The starting design is a 123-residue nanobody (VHH) modelled against a DUF5615 domain-containing protein from the Parcubacteria group. It sits on a largely acidic surface made mostly of loops.

Target sequence: MIAIIDEDLPRKLGGSLKKLGWGIKDVRDFGLGGKPDKEIISFAKECKAVLFSSDKDFANISKYPPKDYYGIVILDFPNEVSTDFIMEETERDLVKISPEDFKGNLIIIEPGKIRIRK

Starting binder sequence: QVQLQESGGGLVQAGDSLRLSCAASGRTSSIKTTGWFRQAPGKEREFVAASSFNTYYADSVKGRFTISRNNAKNTVYLQMNSLKPEDTAVYYCVAALERSARALPRPEFWAYWGQGTQVTVSS

Predicted complex (target, then binder):
């Protein structure tokens, strides 16, 4: 499983996912900082990777139909949560998701809740 | 439905430090990104700094300005060190209902704007 980490997420999240066995590609390391959302998600598709972001533009299913991608994960947490909380909650939730549930799906992770949409 | 109130502006000498505060009230749980813009006389509003999961800074202020938050008080701060005359502007506290590292410089991304506080840096 390869994860693309969008620049609006903490870099430390990549380390947490790597411990779970994910290959990590942070967009900041690939010259994609500041690029339009379409370029970010196209990069994820080219890599056959799951996109992780907090930008809900990627959750617009008319603009980015989930079936065209290898997984879109949106981390939707309140502004006041710590980076540690985000990492711990995401790790806990990802182990509950079967690898087959990423491809072609939009997954929204909120505190205490996981939503999957095809 | 969010109100933003800046404070801490004033007149200072070049090289001085100043700390701006912004108190948020109303439906603050909907805020996803907070930040600061500034507008010098005769110029366009320009992005200064933002805070969400990460912090972001305009190149002109990196290393001199620090954005921080106190979530218990619904307050965001801008610590401005090594002030220069070109930092003279009205500083606006801003809040957005979404997160996007790419949209931060765009004024239309920001749903709520404070009234502004004047910062004047004399040489």
């Amino acid at each position: 499983m390869i994860a693309i980490i969008d620049e609006d997420l903490p870099r430390k999240l990549g380390g947490s996912l790597k411990k779970l066995g994910w290959g990590i590609k942070d967009v900041r390391d690939f010259g994609l900082g500041g690029k339009p959302d379409k370029e970010i998600i196209s990069f994820a598709k080219e890599c056959k990777a799951v996109l992780f972001s907090s930008d809900k533009d990627f959750a617009n299913i008319s603009k980015y139909p989930p079936k065209d991608y290898y997984g879109i994960v949106i981390l939707d947490f309140p502004n006041e949560v710590s980076t540690d909380f985000i990492m711990e909650e995401t790790e806990r939730d990802l182990v509950k998701i079967s690898p087959e549930d990423f491809k072609g799906n939009l997954i929204i992770i909120e505190p205490g809740k996981i939503r999957i949409r095809k | 439905q969010v109100q933003l109130q800046e404070s801490g502006g004033g007149l200072v000498q070049a090289g001085d430090s100043l700390r701006l505060s912004c108190a948020a009230s109303g439906r603050t749980s909907s805020i996803k990104t907070t930040g600061w813009f500034r507008q010098a006389p005769g110029k366009e509003r320009e992005f200064v700094a933002a805070s969400s999961f990460n912090t972001y800074y305009a190149d002109s202020v990196k290393g001199r300005f620090t954005i921080s938050r106190n979530n218990a008080k619904n307050t965001v701060y801008l610590q401005m060190n090594s002030l220069k005359p070109e930092d003279t502007a009205v500083y606006y506290c801003v809040a957005a209902l979404e997160r996007s590292a790419r949209a931060l410089p765009r004024p239309e991304f920001w749903a709520y704007w404070g009234q502004g506080t004047q910062v004047t840096v004399s040489s």

All structures and binding effects described here are inferred by computation, not observed in experiments. Numbering runs sequentially along each chain rather than following an antibody scheme, and residues belong to the binder unless labelled as the target's.

In CDR1, K32 forms a salt bridge with target D76. In CDR2, F53 lies against target L9, P10, S54, F77 and I86, while N54 and Y56 hydrogen-bond to the backbone of target E7. In CDR3, R99 bonds to the backbone of target F77, and R102 pairs with target D6, E7, D37 and D55. Framework residues R69 and N71 bond to the backbone of target N79 and E80, respectively. Each variant is compared with the parent sequence, the best design up to that point.

## Variant 1

The substitutions are S to Y at position 29 and T to I at position 33, where neither original residue makes steady contact. For this variant, the interface is predicted to bind better, and it becomes the parent sequence.

Y29 rests against target P78 and E80, and I33 grazes target N79. Nearby, I31 gains a backbone hydrogen bond with target N79, and K32 settles against target F77 and P78. A closer fit of CDR1 probably helps, though neither substitution can be credited alone.

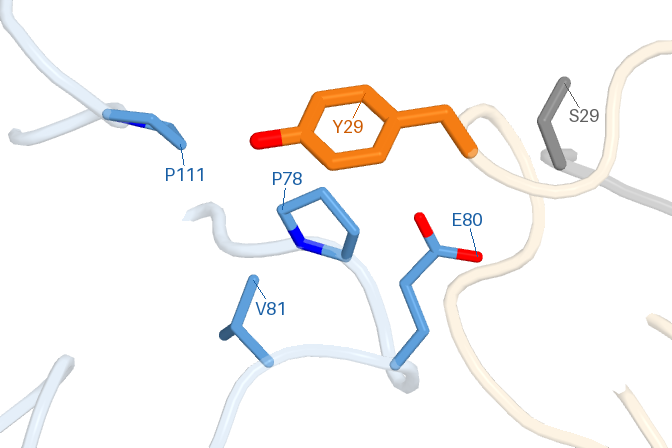
S to Y at position 29, with the old side chain gray, the new one orange and target P78, E80, V81 and P111 blue. Only one of the repeated predictions is pictured each time, with dashes for its possible hydrogen bonds; the text counts only contacts that most of the models share.

## Variant 2

This variant has K to N at position 32 and R to F at position 99. K32 pairs with target D76, and R99 hydrogen-bonds to target K56, F77 and N79. Next to the parent sequence, it is predicted to bind far worse. No reliable binding orientation emerges, perhaps because both substitutions remove positive charge facing an acidic surface.

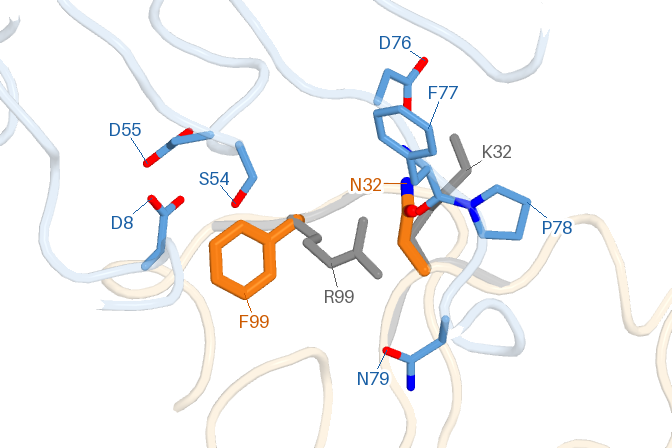
K to N at position 32 and R to F at position 99, overlaid on the parent's pose, with target D8, S54, D55, D76, F77, P78 and N79.

## Variant 3

The substitutions are Y to W at position 29, F to L at position 53 and R to P at position 102. Y29 contacts target P78 and E80, F53 covers a mostly hydrophobic patch, and R102 pairs with target E7, D37 and D55. The prediction is greatly reduced binding.

W29 makes only glancing contact, L53 retains just target I86, and P102 touches target D37 but cannot form salt bridges. Lost packing and lost charge pairing may both contribute.

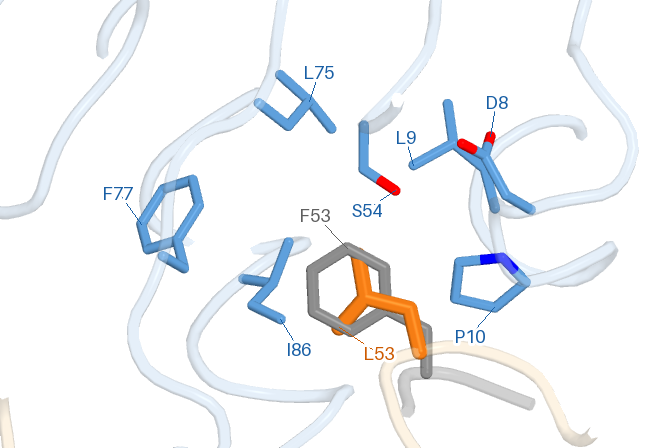
F to L at position 53, with target D8, L9, P10, S54, L75, F77 and I86.

## Variant 4

Here N to R at position 54 accompanies P to K at position 105. N54 bonds to the backbone of target E7, while P105 has no lasting contact. The pair is predicted to leave complex formation about unchanged, so the parent sequence stays. R54 forms a salt bridge with target E7, possibly just compensating for the lost hydrogen bond, and K105 finds no steady partner.

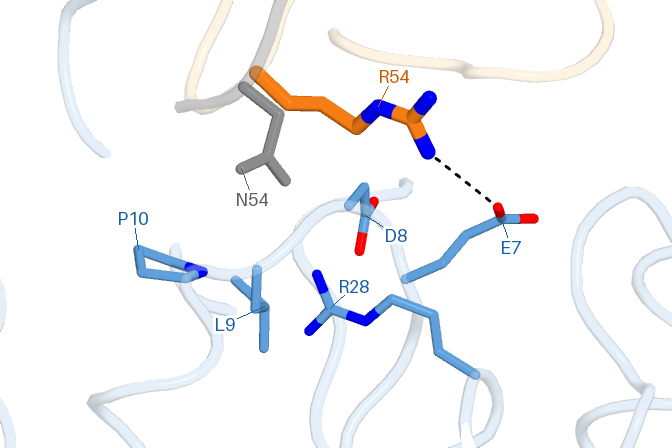
N to R at position 54, with target E7, D8, L9, P10 and R28.

## Variant 5

The substitutions are N to D at position 54 and Y to S at position 56. N54 bonds to target E7, and Y56 brushes target E7 and D8. So altered, the binder is expected to bind far less strongly. It cannot be placed with confidence, but repulsion between aspartate and these target acids is a plausible cause, as is loss of the tyrosine ring.

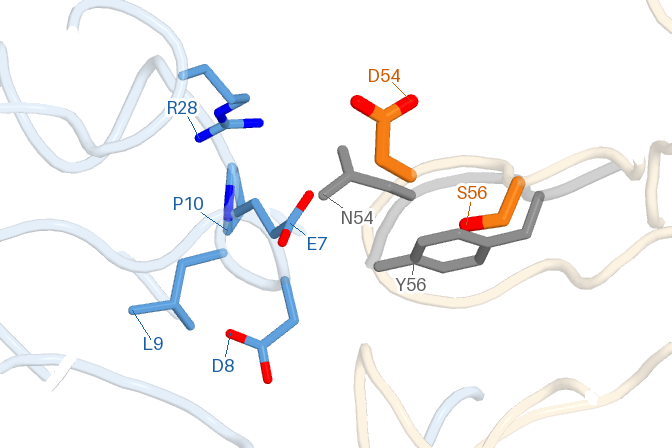
N to D at position 54 and Y to S at position 56, with target E7, D8, L9, P10 and R28.

## Variant 6

This variant carries I to R at position 31 and Y to R at position 56. I31 shares a backbone hydrogen bond with target N79, and Y56 lies at the edge of target E7 and D8. The interface is predicted to bind far worse. The complex is too uncertain for contacts to explain why, but added positive charge evidently does not suit every position.

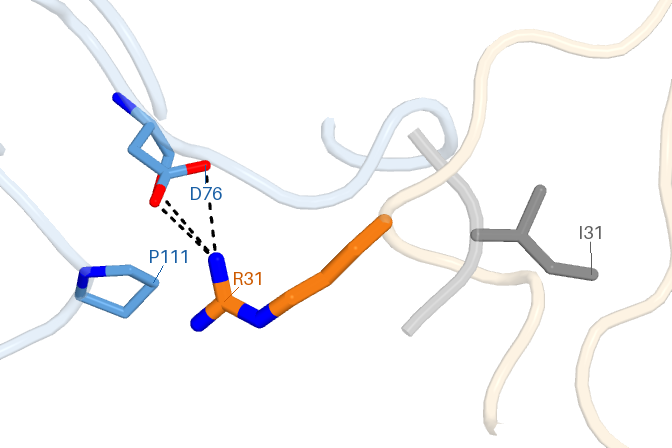
I to R at position 31, with target D76 and P111.

## Variant 7

The substitutions are Y to D at position 29, S to R at position 100 and P to K at position 105. Y29 rests on target P78 and E80, S100 skims target D55, and P105 has no steady partner. The variant is predicted to bind about as well as the parent sequence, which is retained.

R100 gains a salt bridge with target D57, while D29 keeps little of the tyrosine's contact and R69 loses its bond to target N79. The gain and losses may cancel.

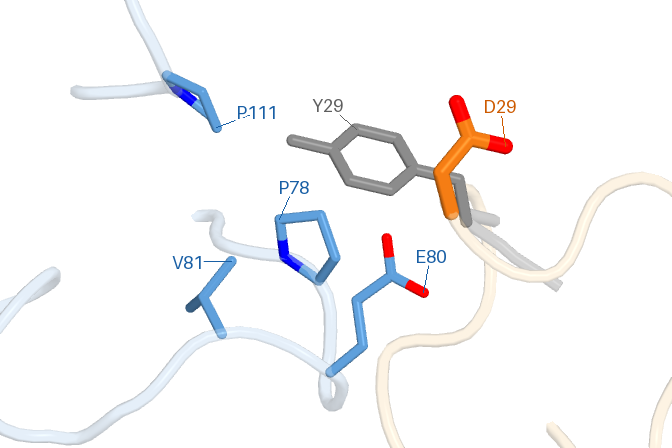
Y to D at position 29, with target P78, E80, V81 and P111.

## Variant 8

Here Y to I at position 29 joins S to E at position 51. Y29 contacts target P78 and E80, and the S51 backbone bonds to target N79. The computed result is sharply reduced binding. No dependable complex is available to explain it, though a larger, charged residue at position 51 may disturb the base of CDR2.

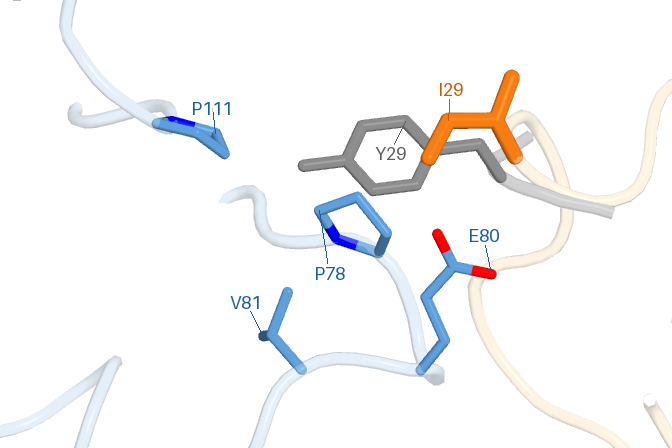
Y to I at position 29, with target P78, E80, V81 and P111.

## Variant 9

The substitutions are Y to S at position 29 and R to H at position 99. Y29 lies against target P78 and E80, while R99 contacts target S54 and bonds to target K56, F77 and N79. Relative to the parent sequence, the pair is predicted to disfavor complex formation.

H99 keeps the contacts with target S54 and F77 but loses the others, and S29 scarcely reaches the target. The shorter side chains probably give up more than a new bond from T34 to target N79 restores.

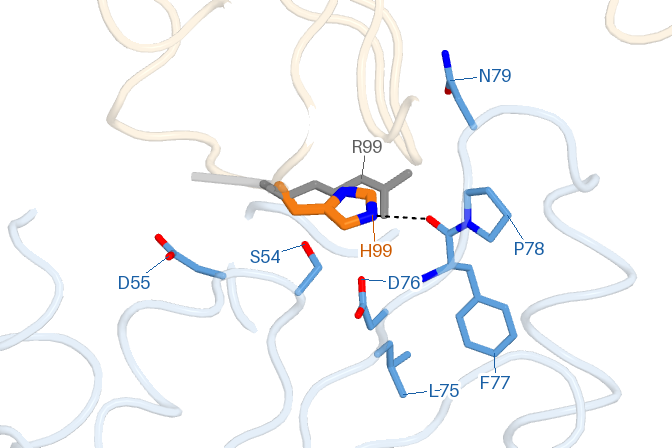
R to H at position 99, with target S54, D55, L75, D76, F77, P78 and N79.

## Variant 10

This variant has I to L at position 31 and S to F at position 52. The I31 backbone bonds to target N79, which S52 only grazes. With these substitutions, the binder is expected to bind far less strongly.

L31 keeps the backbone bond, F52 meets target D8, and T34 bonds to target N79, so the contacts do not explain the loss. Strain within the binder's loops is one possibility.

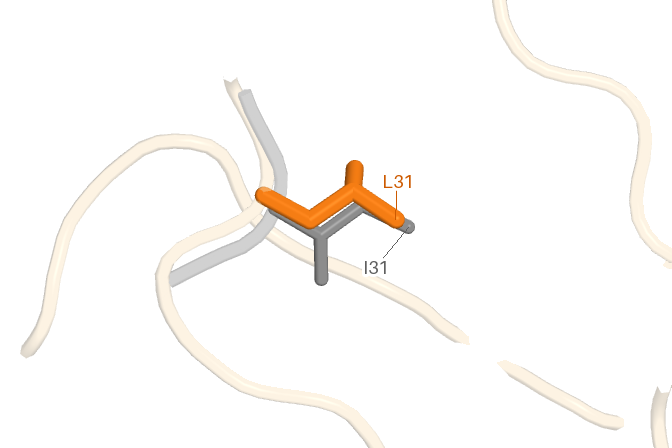
I to L at position 31, with no target residue near enough to be drawn.

## Variant 11

The substitutions are I to F at position 33, S to T at position 100 and R to F at position 102. I33 and S100 lightly touch target N79 and D55, respectively, while R102 pairs with target E7, D37 and D55. The interface is predicted to bind far worse, and its geometry is unresolved. Phenylalanine cannot replace the arginine's salt bridges, a likely cause, although bulk at position 33 may also matter.

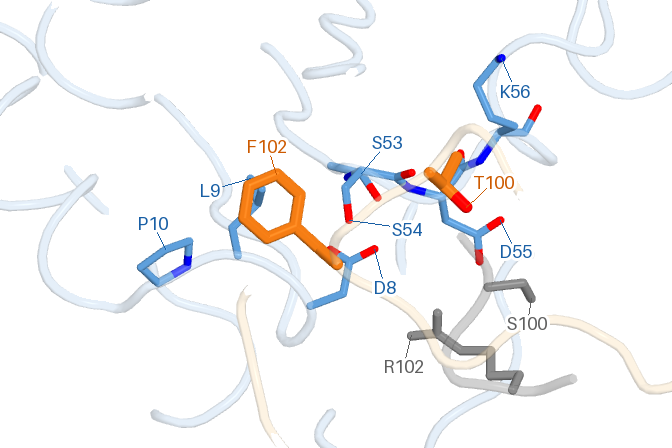
R to F at position 102 and S to T at position 100, overlaid on the parent's pose, with target D8, L9, P10, S53, S54, D55 and K56.

## Variant 12

This variant has N to R at position 54, S to R at position 100 and P to K at position 105. N54 bonds to the backbone of target E7, S100 skims target D55, and P105 makes no steady contact. Next to the parent sequence, it is predicted to bind better, and all three substitutions are carried forward.

R54 pairs with target E7 and lies against target D8, while R100 pairs with target D57 and lies along target K56. K105 still has no steady partner. Only R100 distinguishes this sequence from variant 4, which suggests that its new contacts supply the gain in this background.

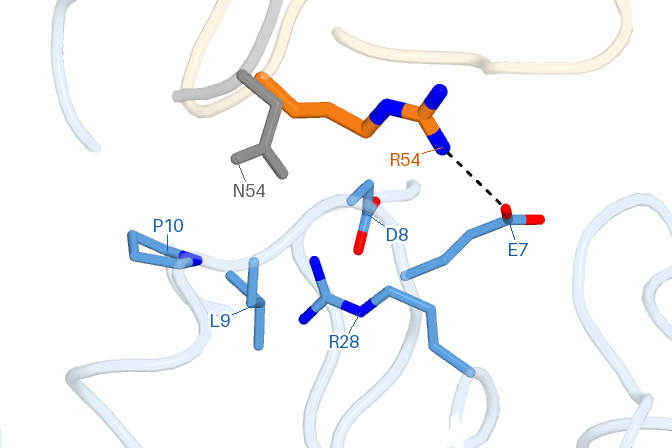
N to R at position 54, with target E7, D8, L9, P10 and R28.

## Variant 13

The substitutions are F to Y at position 53, R to N at position 54 and R to K at position 100. F53 covers the hydrophobic patch, and the arginines pair with target E7 and D57. The prediction is much weaker binding.

Y53 keeps its packing and bonds to the backbone of target F77, N54 returns to bonding the target backbone, and K100 pairs with target D37, D55 and D57. However, T28 loses a hydrogen bond to target E80, and I31 loses its bond to target N79. A loosened CDR1 and the missing R54 salt bridge may outweigh the gains.

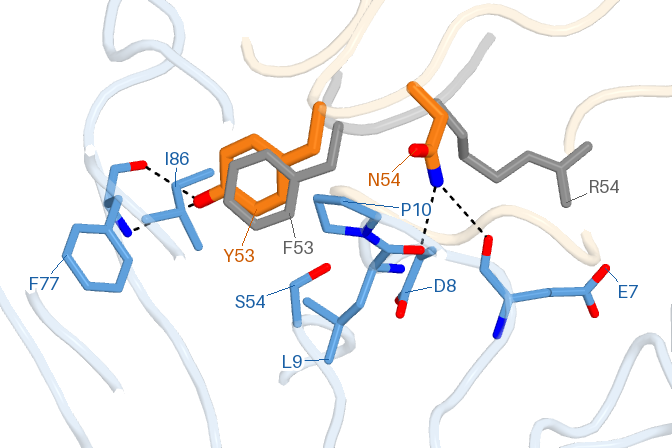
F to Y at position 53 and R to N at position 54, with target E7, D8, L9, P10, S54, F77 and I86.

## Variant 14

Here R to F at position 54 accompanies R to N at position 99. R54 pairs with target E7, and R99 bonds to target K56, F77 and N79. Relative to the parent sequence, the pair is predicted to strongly disfavor complex formation.

F54 touches target E7 and D8 without balancing their charge. N99 bonds to target S54 and K56 but no longer to target F77 or N79. Reduced charge and reach are the likely costs.

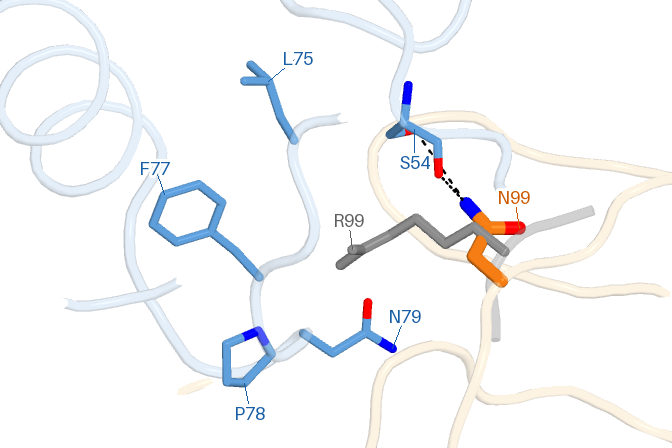
R to N at position 99, with target S54, L75, F77, P78 and N79.

## Variant 15

The substitutions are I to V at position 33 and R to N at position 54. I33 grazes target N79, and R54 engages target E7 and D8. The altered binder is expected to bind far less strongly.

V33 keeps the faint contact, N54 trades the salt bridge for a bond to the target backbone, and T28 releases target E80. These losses may matter, but R102 gains salt bridges, so the contacts only partly explain so large a drop.

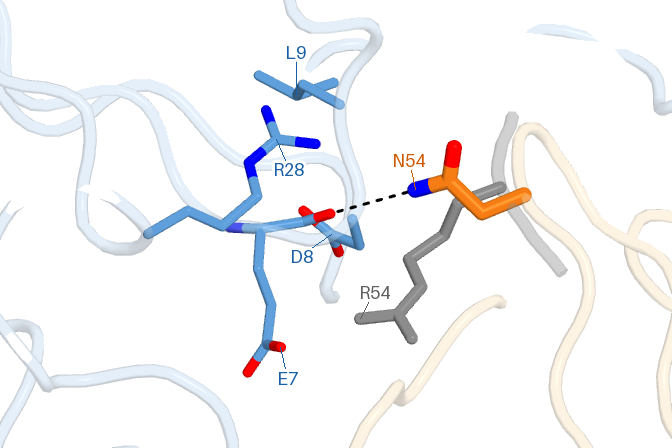
R to N at position 54, with target E7, D8, L9 and R28.

## Variant 16

This variant carries Y to S at position 29, E to D at position 98 and R to K at position 100. Y29 rests on target E80, E98 brushes target K56, and R100 engages target K56 and D57. The interface is predicted to bind far worse.

K100 pairs with target D37, D55 and D57, but D98 brings negative charge near the latter two. S29 makes little contact, and R54 loses its salt bridge. Repulsion and weaker packing plausibly combine.

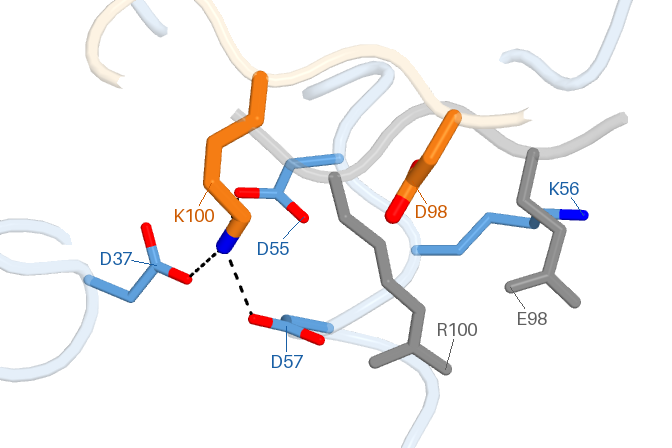
R to K at position 100 and E to D at position 98, with target D37, D55, K56 and D57.

## Variant 17

The substitutions are T to I at position 28 and R to K at position 100. T28 hydrogen-bonds to target E80, and R100 engages target K56 and D57. Next to the parent sequence, the variant is predicted to bind far worse.

I28, lacking a hydroxyl, loses steady contact. K100 again pairs with target D37, D55 and D57, while R54 loses its salt bridge and R99 its backbone bond with target K56. Lysine may shift the binder at the expense of other contacts, although it is never tested alone.

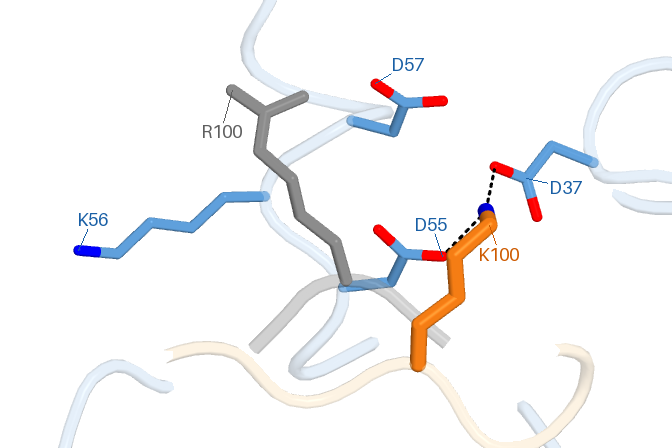
R to K at position 100, with target D37, D55, K56 and D57.

## The resulting design

The best design overall is variant 12: QVQLQESGGGLVQAGDSLRLSCAASGRTYSIKITGWFRQAPGKEREFVAASSFRTYYADSVKGRFTISRNNAKNTVYLQMNSLKPEDTAVYYCVAALERRARALKRPEFWAYWGQGTQVTVSS

It carries Y29, I33, R54, R100 and K105. It is predicted to bind far better than the starting design, with moderate confidence in the modelled interface.

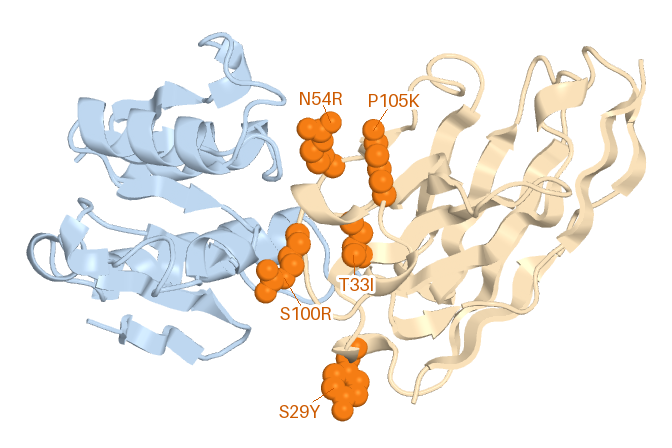
The whole final complex, with the target pale blue, the binder pale orange and side chains that differ from the start as orange spheres.

The predictions favor a binder that meets the target's acids with well-placed positive side chains: R54 at target E7, R100 at target D57, R102 at target D37 and K32 at target D76. They also favor phenylalanine at position 53 on the hydrophobic patch around target L9, P10 and I86. The target loop from F77 to E80 is held by the long, hydrogen-bonding R99, the small polar T28 and the aromatic Y29, supported by I31, S51, R69 and N71. K105 has no evident role in contact.

The predictions disfavor variants that remove arginine at positions 54, 99, 100 or 102, even for lysine at 100, or that place aspartate near the target's acids at 54 or 98. Variants that replace I31, F53 or Y56, or enlarge S51 or S52, also fare poorly. Because these substitutions come in combinations, their individual costs remain inferences. Overall, the predictions favor new salt bridges that leave the existing packing and backbone hydrogen bonds intact.